# Mutating a minibinder against a Micrococcales Asp23/Gls24 family envelope stress response protein

Target: MAEGLAPAATRGRTVIDDRVYERTARAATLGASGVVEHRGAGALVGRSLPRVEVRRSDDHVRVRLEVALVWPTPLDAATASVRDAVAGTLARVTGSTVDAVDVTVTHLEPQDRRHR

Starting binder: MKKVKLKNPPKNFSPLKKDLIKLFLEFIDKQLPDPEFEVEFDGKDRIIFKAKDKNGNKVKQRDSEKEFEELLEALAKNDPEFKKKYEKLKKKHR

The predicted pose of the binder on its target:
Amino acid sequence: MAEGLAPAATRGRTVIDDRVYERTARAATLGASGVVEHRGAGALVGRSLPRVEVRRSDDHVRVRLEVALVWPTPLDAATASVRDAVAGTLARVTGSTVDAVDVTVTHLEPQDRRHR
Amino acid sequence: MKKVKLKNPPKNFSPLKKDLIKLFLEFIDKQLPDPEFEVEFDGKDRIIFKAKDKNGNKVKQRDSEKEFEELLEALAKNDPEFKKKYEKLKKKHR
């Protein structure tokens, strides 16, 4: 392939800012049932959940997520919903092939409120 | 039947605390397919709960002892079956 002419990602395609991948994944994560925003102890910037890492290679992406879930909630179903939402939304918005969405629950938010 | 790996358990690891951790893990086990558990003590006041199941789901929750107690109290308020076991264990002491 003529790699010396232009990057494959820019020829005949829209160039998408890397931050769009991250923001898209974050929004899809927050839209999934049971997911909540959470700030870590000490109010440290960068400890906010959901935490999103996107790795790109050509038109492929791999996503690693750290999420907070309302608890108790069905963990298997909730994490599957997040994976599906992120993969589907990224594919639709960026046209990328999503190779993996790895979800780790790093915070369980106990909820005493049943009427939010 | 469950695989639970303990890392760096404190020398004065009380029977009550062991039972409470077991109860918490039993509650998580109901929500994940065939999970494997690891509980790590960081040498200070934090407990790190890790679970990985056969579907690739992962939990990695880090709590202070106080945060863990608060979580258990909240679960007891939301689940009558858990509350019965929790209160029974507390009455048994350790």
């Amino acid at each position: 392939m003529a790699e010396g002419l232009a990057p494959a990602a820019t020829r005949g395609r829209t160039v998408i800012d890397d931050r769009v991948y991250e923001r898209t994944a974050r929004a899809a994560t927050l839209g999934a049932s049971g997911v909540v925003e959470h700030r870590g102890a000490g109010a440290l910037v960068g400890r906010s959940l959901p935490r999103v890492e996107v790795r790109r290679s050509d038109d492929h992406v791999r996503v690693r997520l750290e999420v907070a879930l309302v608890w108790p909630t069905p963990l298997d179903a909730a994490t599957a919903s997040v994976r599906d939402a992120v993969a589907g939304t990224l594919a639709r918005v960026t046209g990328s092939t999503v190779d993996a969405v790895d979800v780790t629950v790093t915070h369980l938010e106990p909820q005493d409120r049943r009427h939010r | 039947m469950k695989k639970v790996k303990l890392k760096n358990p404190p020398k004065n690891f009380s029977p009550l605390k062991k039972d409470l951790i077991k109860l918490f893990l039993e509650f998580i086990d109901k929500q994940l397919p065939d999970p494997e558990f690891e509980v790590e003590f960081d040498g200070k006041d934090r407990i790190i709960f890790k679970a990985k199941d056969k579907n690739g789901n992962k939990v990695k929750q880090r709590d202070s002892e106080k945060e863990f107690e608060e979580l258990l109290e909240a679960l007891a308020k939301n689940d009558p079956e858990f509350k019965k076991k929790y209160e029974k264990l507390k009455k048994k002491h350790r």

All structures and binding outcomes here were predicted from models, and none was measured.

## Phe27Trp, Gln31Glu, Leu32Gln and Ala74Tyr

The starting binder, our first template, received tryptophan in place of Phe27, glutamate in place of Gln31, glutamine in place of Leu32 and tyrosine in place of Ala74. Phe27 had rested on the target's Trp71, Gln31 on its Leu75, Leu32 on its Leu75 and Asp76, and Ala74 on its Pro110.

These mutations made the binder far less sticky in the prediction, and no reliable complex emerged. Crowding and added polarity at a greasy surface were both plausible causes.

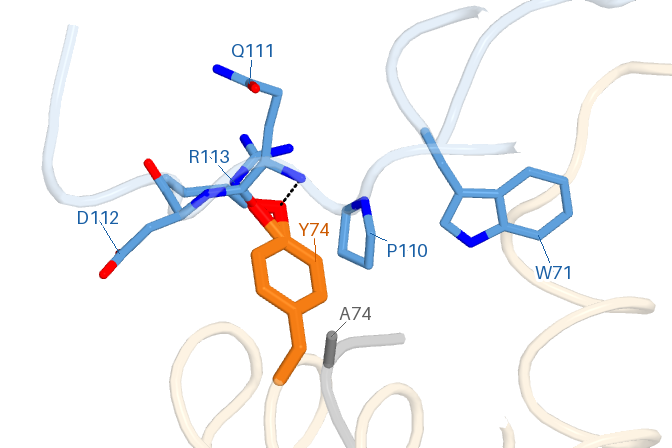
Tyrosine (orange) in place of the binder's Ala74 (gray), with target residues including Trp71 and Pro110 in blue. These views use one predicted model apiece and draw its polar contacts as dashes; the text follows the consensus of the predictions, so the two can differ.

## Asn78Thr

Threonine went in place of Asn78, a second-helix residue that had touched the target's Pro72 and hydrogen-bonded to its Gln111 backbone.

Predicted affinity was about level with the template, which stayed. Threonine only grazed Pro72 and lost the hydrogen bond, suggesting that bond had been worth little.

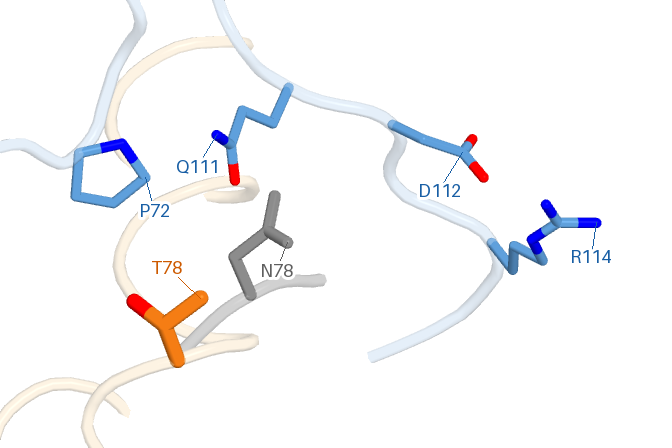
Threonine in place of Asn78, near the target's Pro72 and Gln111.

## Ala74Met

Methionine went in place of Ala74, which lay in the second helix against the target's Pro110.

Afterward, predicted affinity was much lower. Methionine still met Pro110 and the binder's Gln31 gained a hydrogen bond to target Trp71, but Gln61 lost contact with target His107. A long side chain here probably kept the partners from seating closely.

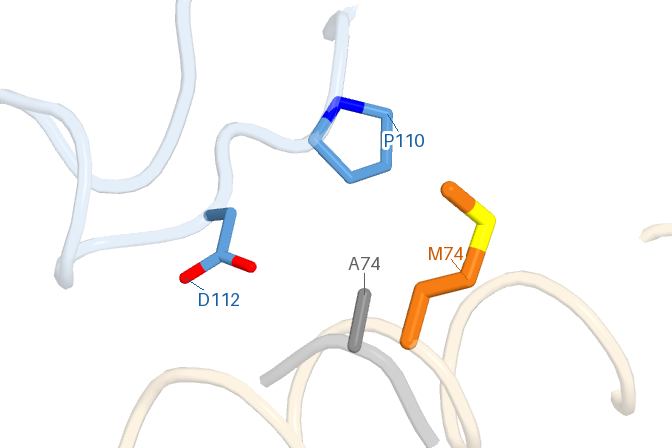
Methionine in place of Ala74, with the target's Pro110 and Asp112.

## Pro9Leu, Leu32Phe, Gln61Gly and His93Asn

This mutant had leucine in place of Pro9, phenylalanine in place of Leu32, glycine in place of Gln61 and asparagine in place of His93. Pro9 and His93 had no lasting target contacts. Leu32 had touched the target's Leu75 and Asp76, while Gln61, on the fourth strand, had lain against its His107 and Leu108 and hydrogen-bonded to the Leu108 backbone.

The set greatly hindered predicted binding, leaving no trustworthy pose. Glycine removes a side chain and loosens a strand, making it a suspect, though not an isolated one.

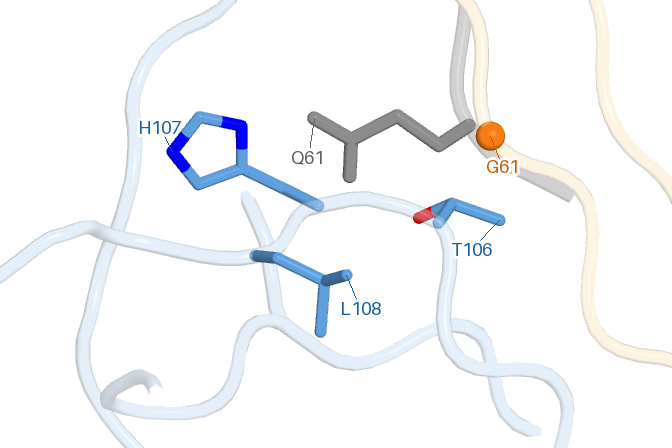
Glycine in place of Gln61, overlaid on the template's pose beside the target's His107 and Leu108.

## Lys60Phe

Phenylalanine went in place of Lys60, whose backbone paired with the target's Val105 along the fourth strand.

The mutant was predicted to grip more tightly, and it became the template. The pairing persisted, while the binder's Val59 now met Val105 and Asn55 hydrogen-bonded to target Asp76. Gln31 traded contact with target Leu75 for a hydrogen bond to the target's Thr73 backbone. The ring itself gained no contact, so it may have acted by steadying the strand.

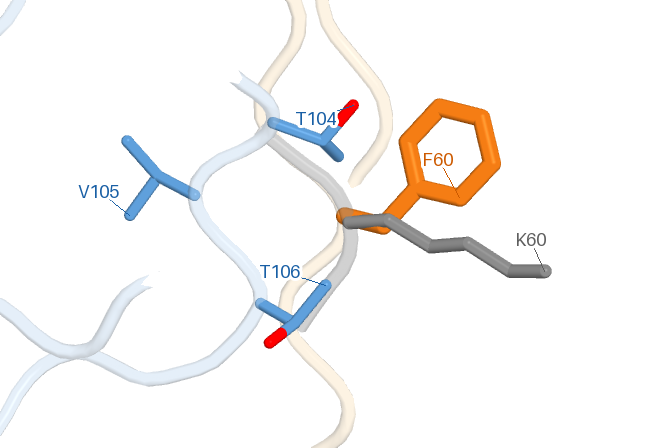
Phenylalanine in place of Lys60, opposite the target's Thr104, Val105 and Thr106.

## Arg46Val, Lys58Pro, Phe60Lys and Gln61Glu

Next came valine in place of Arg46, proline in place of Lys58, lysine in place of Phe60 and glutamate in place of Gln61. Arg46 had no steady target contact. Lys58 had touched the target's Thr104 and, like Phe60, paired with its Val105 backbone; Gln61 had met its His107 and Leu108.

The changes left the modelled binder far less sticky, without a dependable pose. Proline lacks an amide hydrogen and could have broken the strand pairing, and the helpful phenylalanine was gone too.

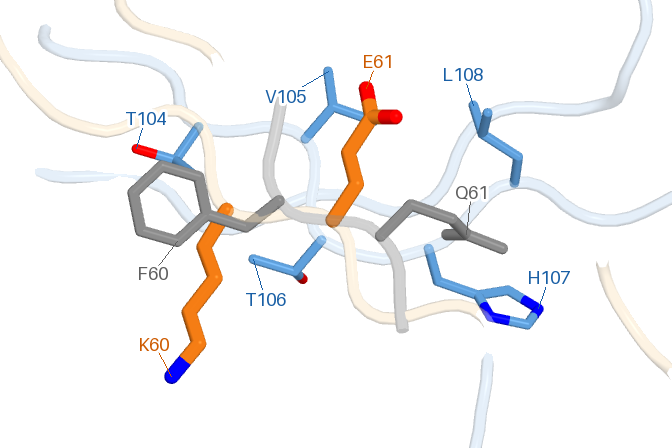
Glutamate in place of Gln61 and lysine in place of Phe60, overlaid on the template's pose along target residues Thr104 to Leu108.

## Gln31His, Asn55His, Leu71Pro and Ala74Asn

Histidine went in place of both Gln31 and Asn55, which had hydrogen-bonded to the target's Thr73 and Asp76 respectively. Proline went in place of Leu71, which had touched the target's Trp71, Leu108 and Pro110, and asparagine in place of Ala74, also against Pro110.

The prediction was a large affinity loss, with no convincing complex. Proline may have distorted the second helix, although the other mutations could have contributed.

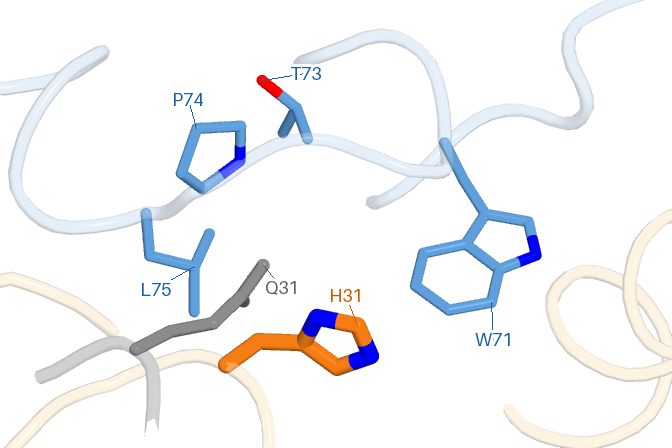
Histidine in place of Gln31, near the target's Trp71, Thr73 and Leu75.

## Phe24Thr, Gln31Val, Leu32Met and Leu71Lys

The binder received threonine in place of Phe24, valine in place of Gln31, methionine in place of Leu32 and lysine in place of Leu71. Phe24 and Leu71 had both touched the target's Trp71, Gln31 had bonded to its Thr73, and Leu32 had met its Leu75 and Asp76.

Computed affinity came out much lower. Val31 gained contacts with the target's Pro72 and Leu75, and Met32 kept the latter, but Thr24 and Lys71 both left Trp71. Losing hydrophobic cover over that indole probably outweighed the gains.

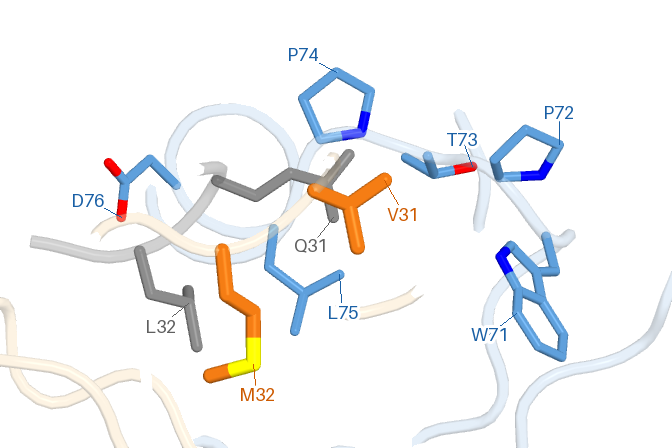
Valine in place of Gln31 and methionine in place of Leu32, beside target residues Trp71 to Asp76.

## Gln61Met, Asp63Met, Ala74Gly and Asn78Val

Methionine went in place of both Gln61 and Asp63, glycine in place of Ala74 and valine in place of Asn78. Gln61 had touched the target's His107 and Leu108, Ala74 its Pro110 and Asn78 its Pro72; Asp63 had no lasting contact.

The combination helped predicted binding and became the template. Met61 spanned the target's Thr106, His107 and Leu108, and Val78 reached its Trp71, Pro110, Gln111 and Asp112. Gly74 just brushed Pro110, and Met63 stayed off the interface. Broader nonpolar packing, perhaps permitted by the tiny glycine, seemed the likeliest explanation, but no single mutation could be credited.

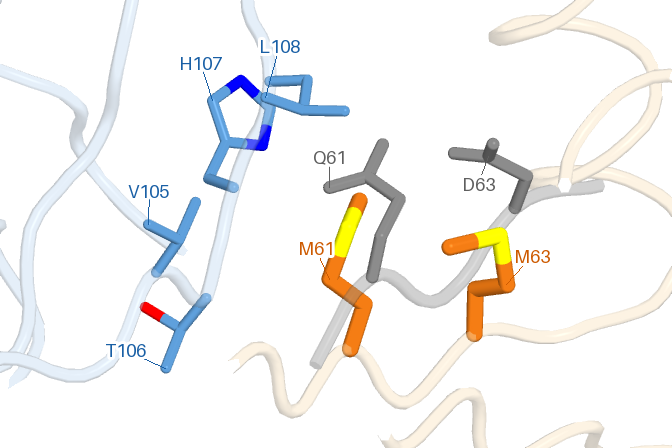
Methionines in place of Gln61 and Asp63, with target residues Val105 to Leu108.

## Lys58Val, Gly74Lys, Val78Ala and Asp79Arg

This mutant carried valine in place of Lys58, lysine in place of Gly74, alanine in place of Val78 and arginine in place of Asp79. Lys58 had met the target's Thr104 and Val105, Gly74 and Val78 had lain by its Pro110, and Asp79, in a loop, had hydrogen-bonded to its Trp71.

It was expected to hold far more loosely than the template. Val58 kept the strand contacts and Lys74 formed a salt bridge with target Glu109, but Ala78 gave up most of valine's packing and Arg79 exchanged the hydrogen bond for contact with target Pro72. The salt bridge apparently could not repay those losses and the bulk at position 74.

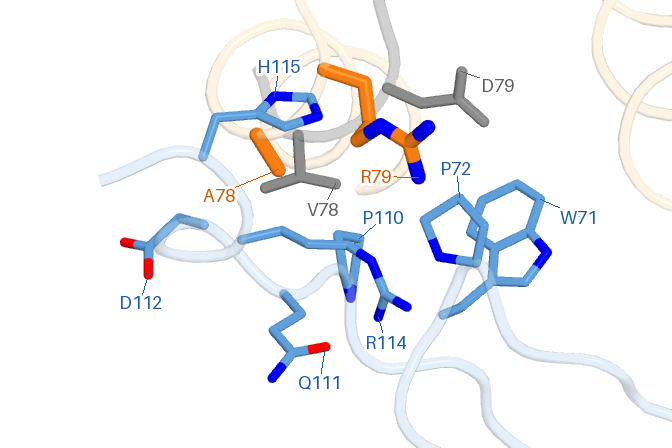
Alanine in place of Val78 and arginine in place of Asp79, near the target's Trp71, Pro72 and Pro110.

## Gln31Phe, Lys58Asn, Lys77Trp and Asp79Tyr

Phenylalanine went in place of Gln31, asparagine in place of Lys58, tryptophan in place of Lys77 and tyrosine in place of Asp79. Gln31 had contacted the target's Trp71, Leu75 and Asp76, Lys58 its Thr104 and Val105, and Asp79 its Trp71; Lys77 had no steady partner.

The modelled binder became far less sticky and found no credible pose. The added rings may have crowded the region around target Trp71.

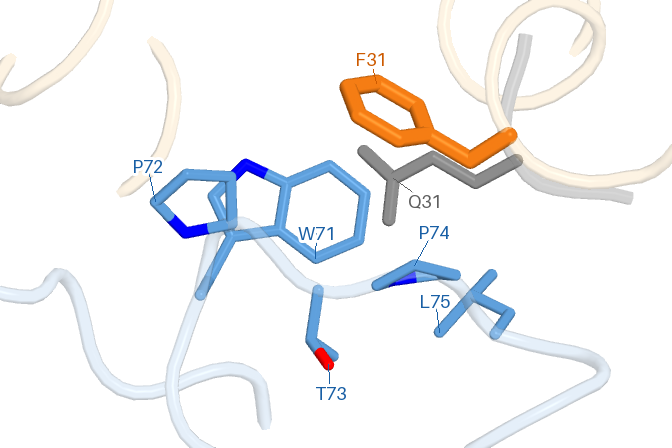
Phenylalanine in place of Gln31, beside target residues Trp71 to Leu75.

## Ile28Ala, Lys58Val, Leu75Tyr and Asp79His

Here alanine went in place of Ile28, valine in place of Lys58, tyrosine in place of the binder's Leu75 and histidine in place of Asp79. All but Lys58, on the paired strand, had contacted the target's Trp71; Ile28 had also reached the target's own Leu75.

A large affinity loss was predicted. Val58 preserved the pairing and Tyr75 met the target's Trp71 and Pro72, but Ala28 and His79 left the interface, and the binder's Phe27 and Val78 came off Trp71. Unravelled packing around the indole was the probable cause.

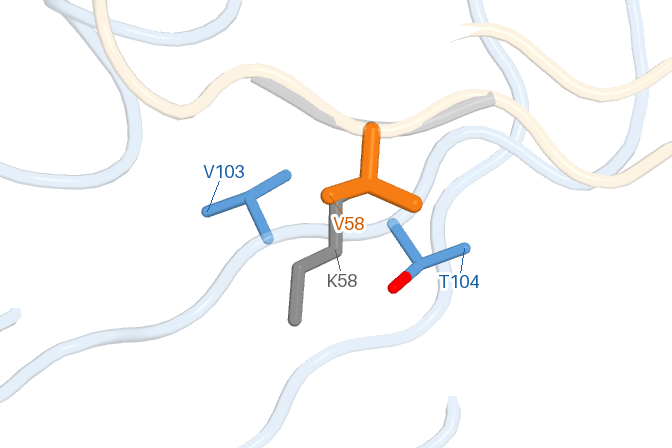
Valine in place of Lys58, beside the target's Val103 and Thr104.

## Phe27Tyr

Tyrosine went in place of Phe27, which sat in the first helix against the target's Trp71.

With this mutation, predicted affinity was lower. Tyrosine still met Trp71, and the binder's Lys77 gained a salt bridge to target Asp112, but Val78 lost Trp71 and Phe24 lost target Leu108. The extra hydroxyl probably fitted poorly in this close, nonpolar cluster.

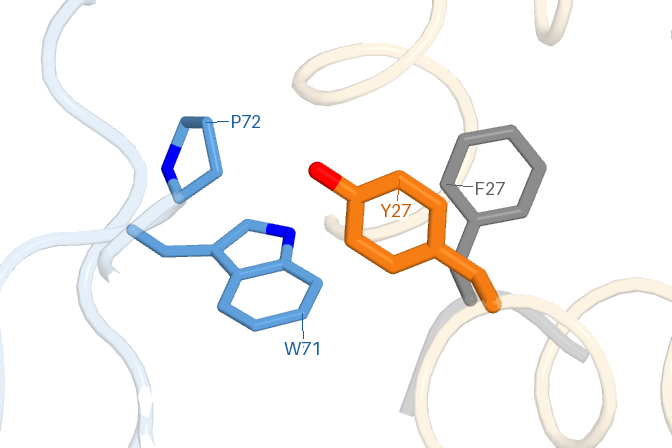
Tyrosine in place of Phe27, with the target's Trp71 and Pro72.

## Leu23Ala, Phe27Leu, Ile28Phe and Ala51Ile

The binder received alanine in place of Leu23, leucine in place of Phe27, phenylalanine in place of Ile28 and isoleucine in place of Ala51. Phe27 had touched the target's Trp71, and Ile28 its Trp71 and Leu75; the other two had no lasting target contacts.

These mutations aided predicted binding, and the mutant became the template. Leu27 kept Trp71, while Phe28 bridged the target's Leu75 and Leu108. Moving the ring one position along the helix may have matched the surface better, though Ala23 and Ile51, still off the interface, could have helped through the fold.

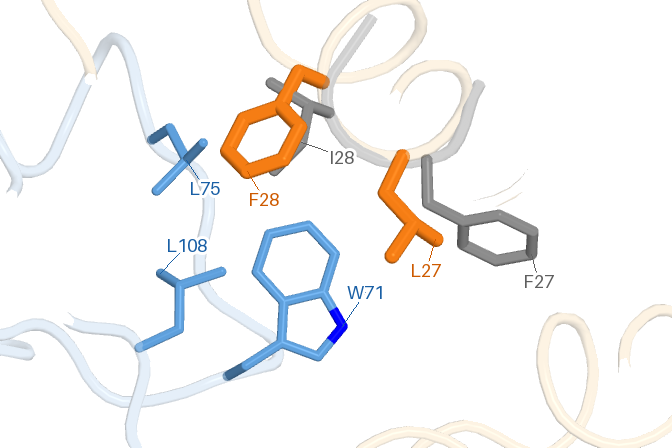
Phenylalanine in place of Ile28 and leucine in place of Phe27, with the target's Trp71, Leu75 and Leu108.

## Phe28Ile, Pro33His, Asp53Asn and Asn57Arg

Isoleucine went in place of Phe28, histidine in place of Pro33, asparagine in place of Asp53 and arginine in place of Asn57. Phe28 had met the target's Leu75 and Leu108. Pro33 had touched its Asp76, Asp53 had held a like charge near that residue, and Asn57 had hydrogen-bonded to its Asp76, Thr79 and Arg83.

The predicted grip was about as tight as the template's, so the template stayed. The pose shifted, with Asn53 hydrogen-bonding to Asp76 and Arg57 forming a salt bridge to it. Better charge matching was perhaps offset as Ile28 traded Leu108 for Trp71, His33 lost contact and the bonds to Thr79 and Arg83 disappeared.

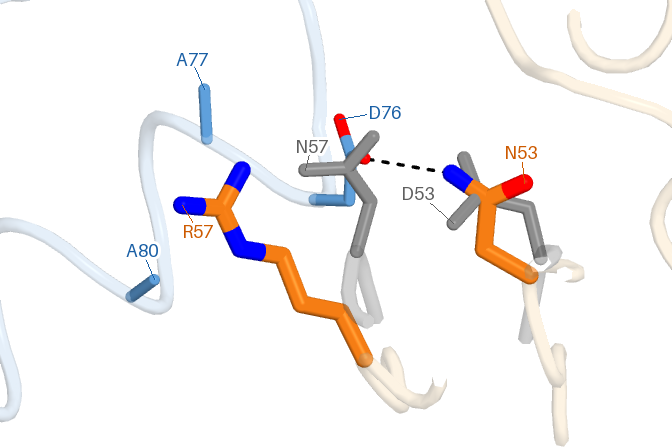
Arginine in place of Asn57 and asparagine in place of Asp53 near the target's Asp76 and Ala80, with the template overlaid on the mutant's pose.

## Leu27Trp, Asn55Lys, Val78Gln and Asp79Ile

This mutant had tryptophan in place of Leu27, lysine in place of Asn55, glutamine in place of Val78 and isoleucine in place of Asp79. Asn55 had hydrogen-bonded to the target's Asp76, and the other three had all contacted its Trp71.

It was much less sticky in the model. Trp27 reached the target's Trp71 and Pro72, and Lys55 formed a salt bridge with Asp76, but Gln78 retained only target Gln111 and Ile79 only Pro72. Losing valine's packing and aspartate's hydrogen bond probably mattered, as might the bulk at position 27.

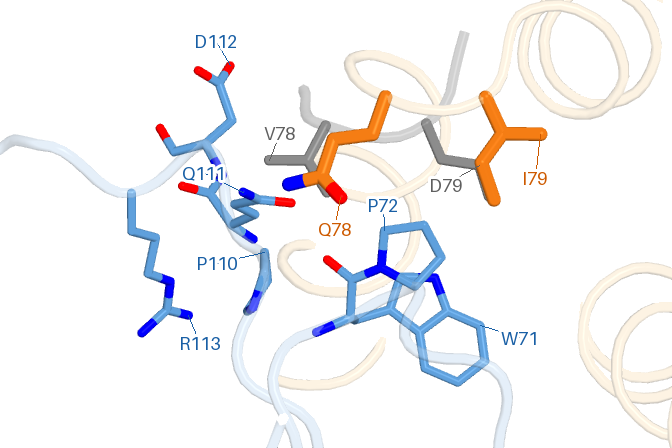
Glutamine in place of Val78 and isoleucine in place of Asp79, near the target's Trp71, Pro72 and Gln111.

## Gln31Met, Leu32Met, Lys58Glu and Lys77Tyr

Methionine went in place of both Gln31 and Leu32, glutamate in place of Lys58 and tyrosine in place of Lys77. Gln31 had touched the target's Trp71 and hydrogen-bonded to its Leu75 backbone, Leu32 had met its Leu75 and Asp76, Lys58 its Thr104 and Val105, and Lys77 had grazed its Arg114.

The result was a large predicted loss of affinity. Met31 and Glu58 kept similar contacts and Tyr77 rested on the target's Asp112 and Arg114, while Met32 lost Asp76 and the binder's Val78 lost Trp71. These modest changes did not explain the size of the drop.

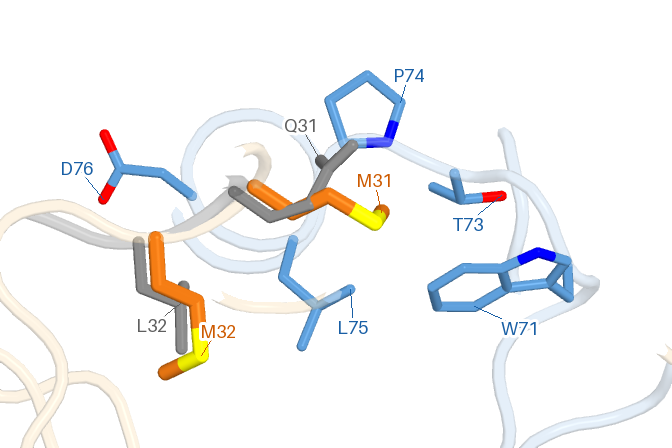
Methionines in place of Gln31 and Leu32, with the target's Trp71, Leu75 and Asp76.

## The final design

The best design combined Lys60Phe, the Gln61Met, Asp63Met, Ala74Gly and Asn78Val set, and the Leu23Ala, Phe27Leu, Ile28Phe and Ala51Ile set. It was predicted to bind far better than the starting binder, with a confidently modelled interface.

Final binder: MKKVKLKNPPKNFSPLKKDLIKAFLELFDKQLPDPEFEVEFDGKDRIIFKIKDKNGNKVFMRMSEKEFEELLEGLAKVDPEFKKKYEKLKKKHR

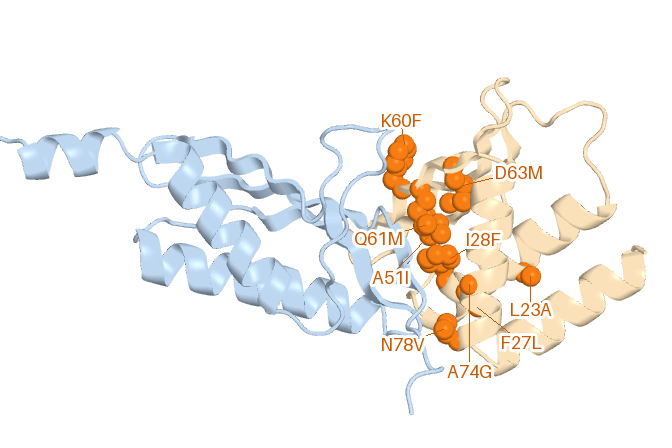
The final complex, with the target in pale blue, the binder in pale orange and side chains that differ from the start as orange spheres.

## What the target wanted

The predictions favored close nonpolar packing around the target's Trp71, Leu75, Leu108 and Pro110. On the binder, that meant leucine at 27 and 75, phenylalanine at 28, leucine at 32, valine at 78 and a very small residue at 74. Gln31 and Asp79 added hydrogen bonds, and every mutant replacing either fared much worse, although always alongside other mutations.

They also favored an intact strand pairing with the target's Val105 through binder residues Lys58 and Phe60, with Met61 covering target Thr106 to Leu108. The target's Asp76 suited hydrogen-bond donors, Asn55 and Asn57 in the final design.

The clearest things to avoid, each tested alone, were methionine's bulk at binder position 74 and tyrosine at 27. Prolines in the paired strand or second helix, and polar or shortened replacements for the residues covering Trp71, looked unfavorable in combination. No mutant that gained a salt bridge improved predicted binding, so the models favored securing the packing first.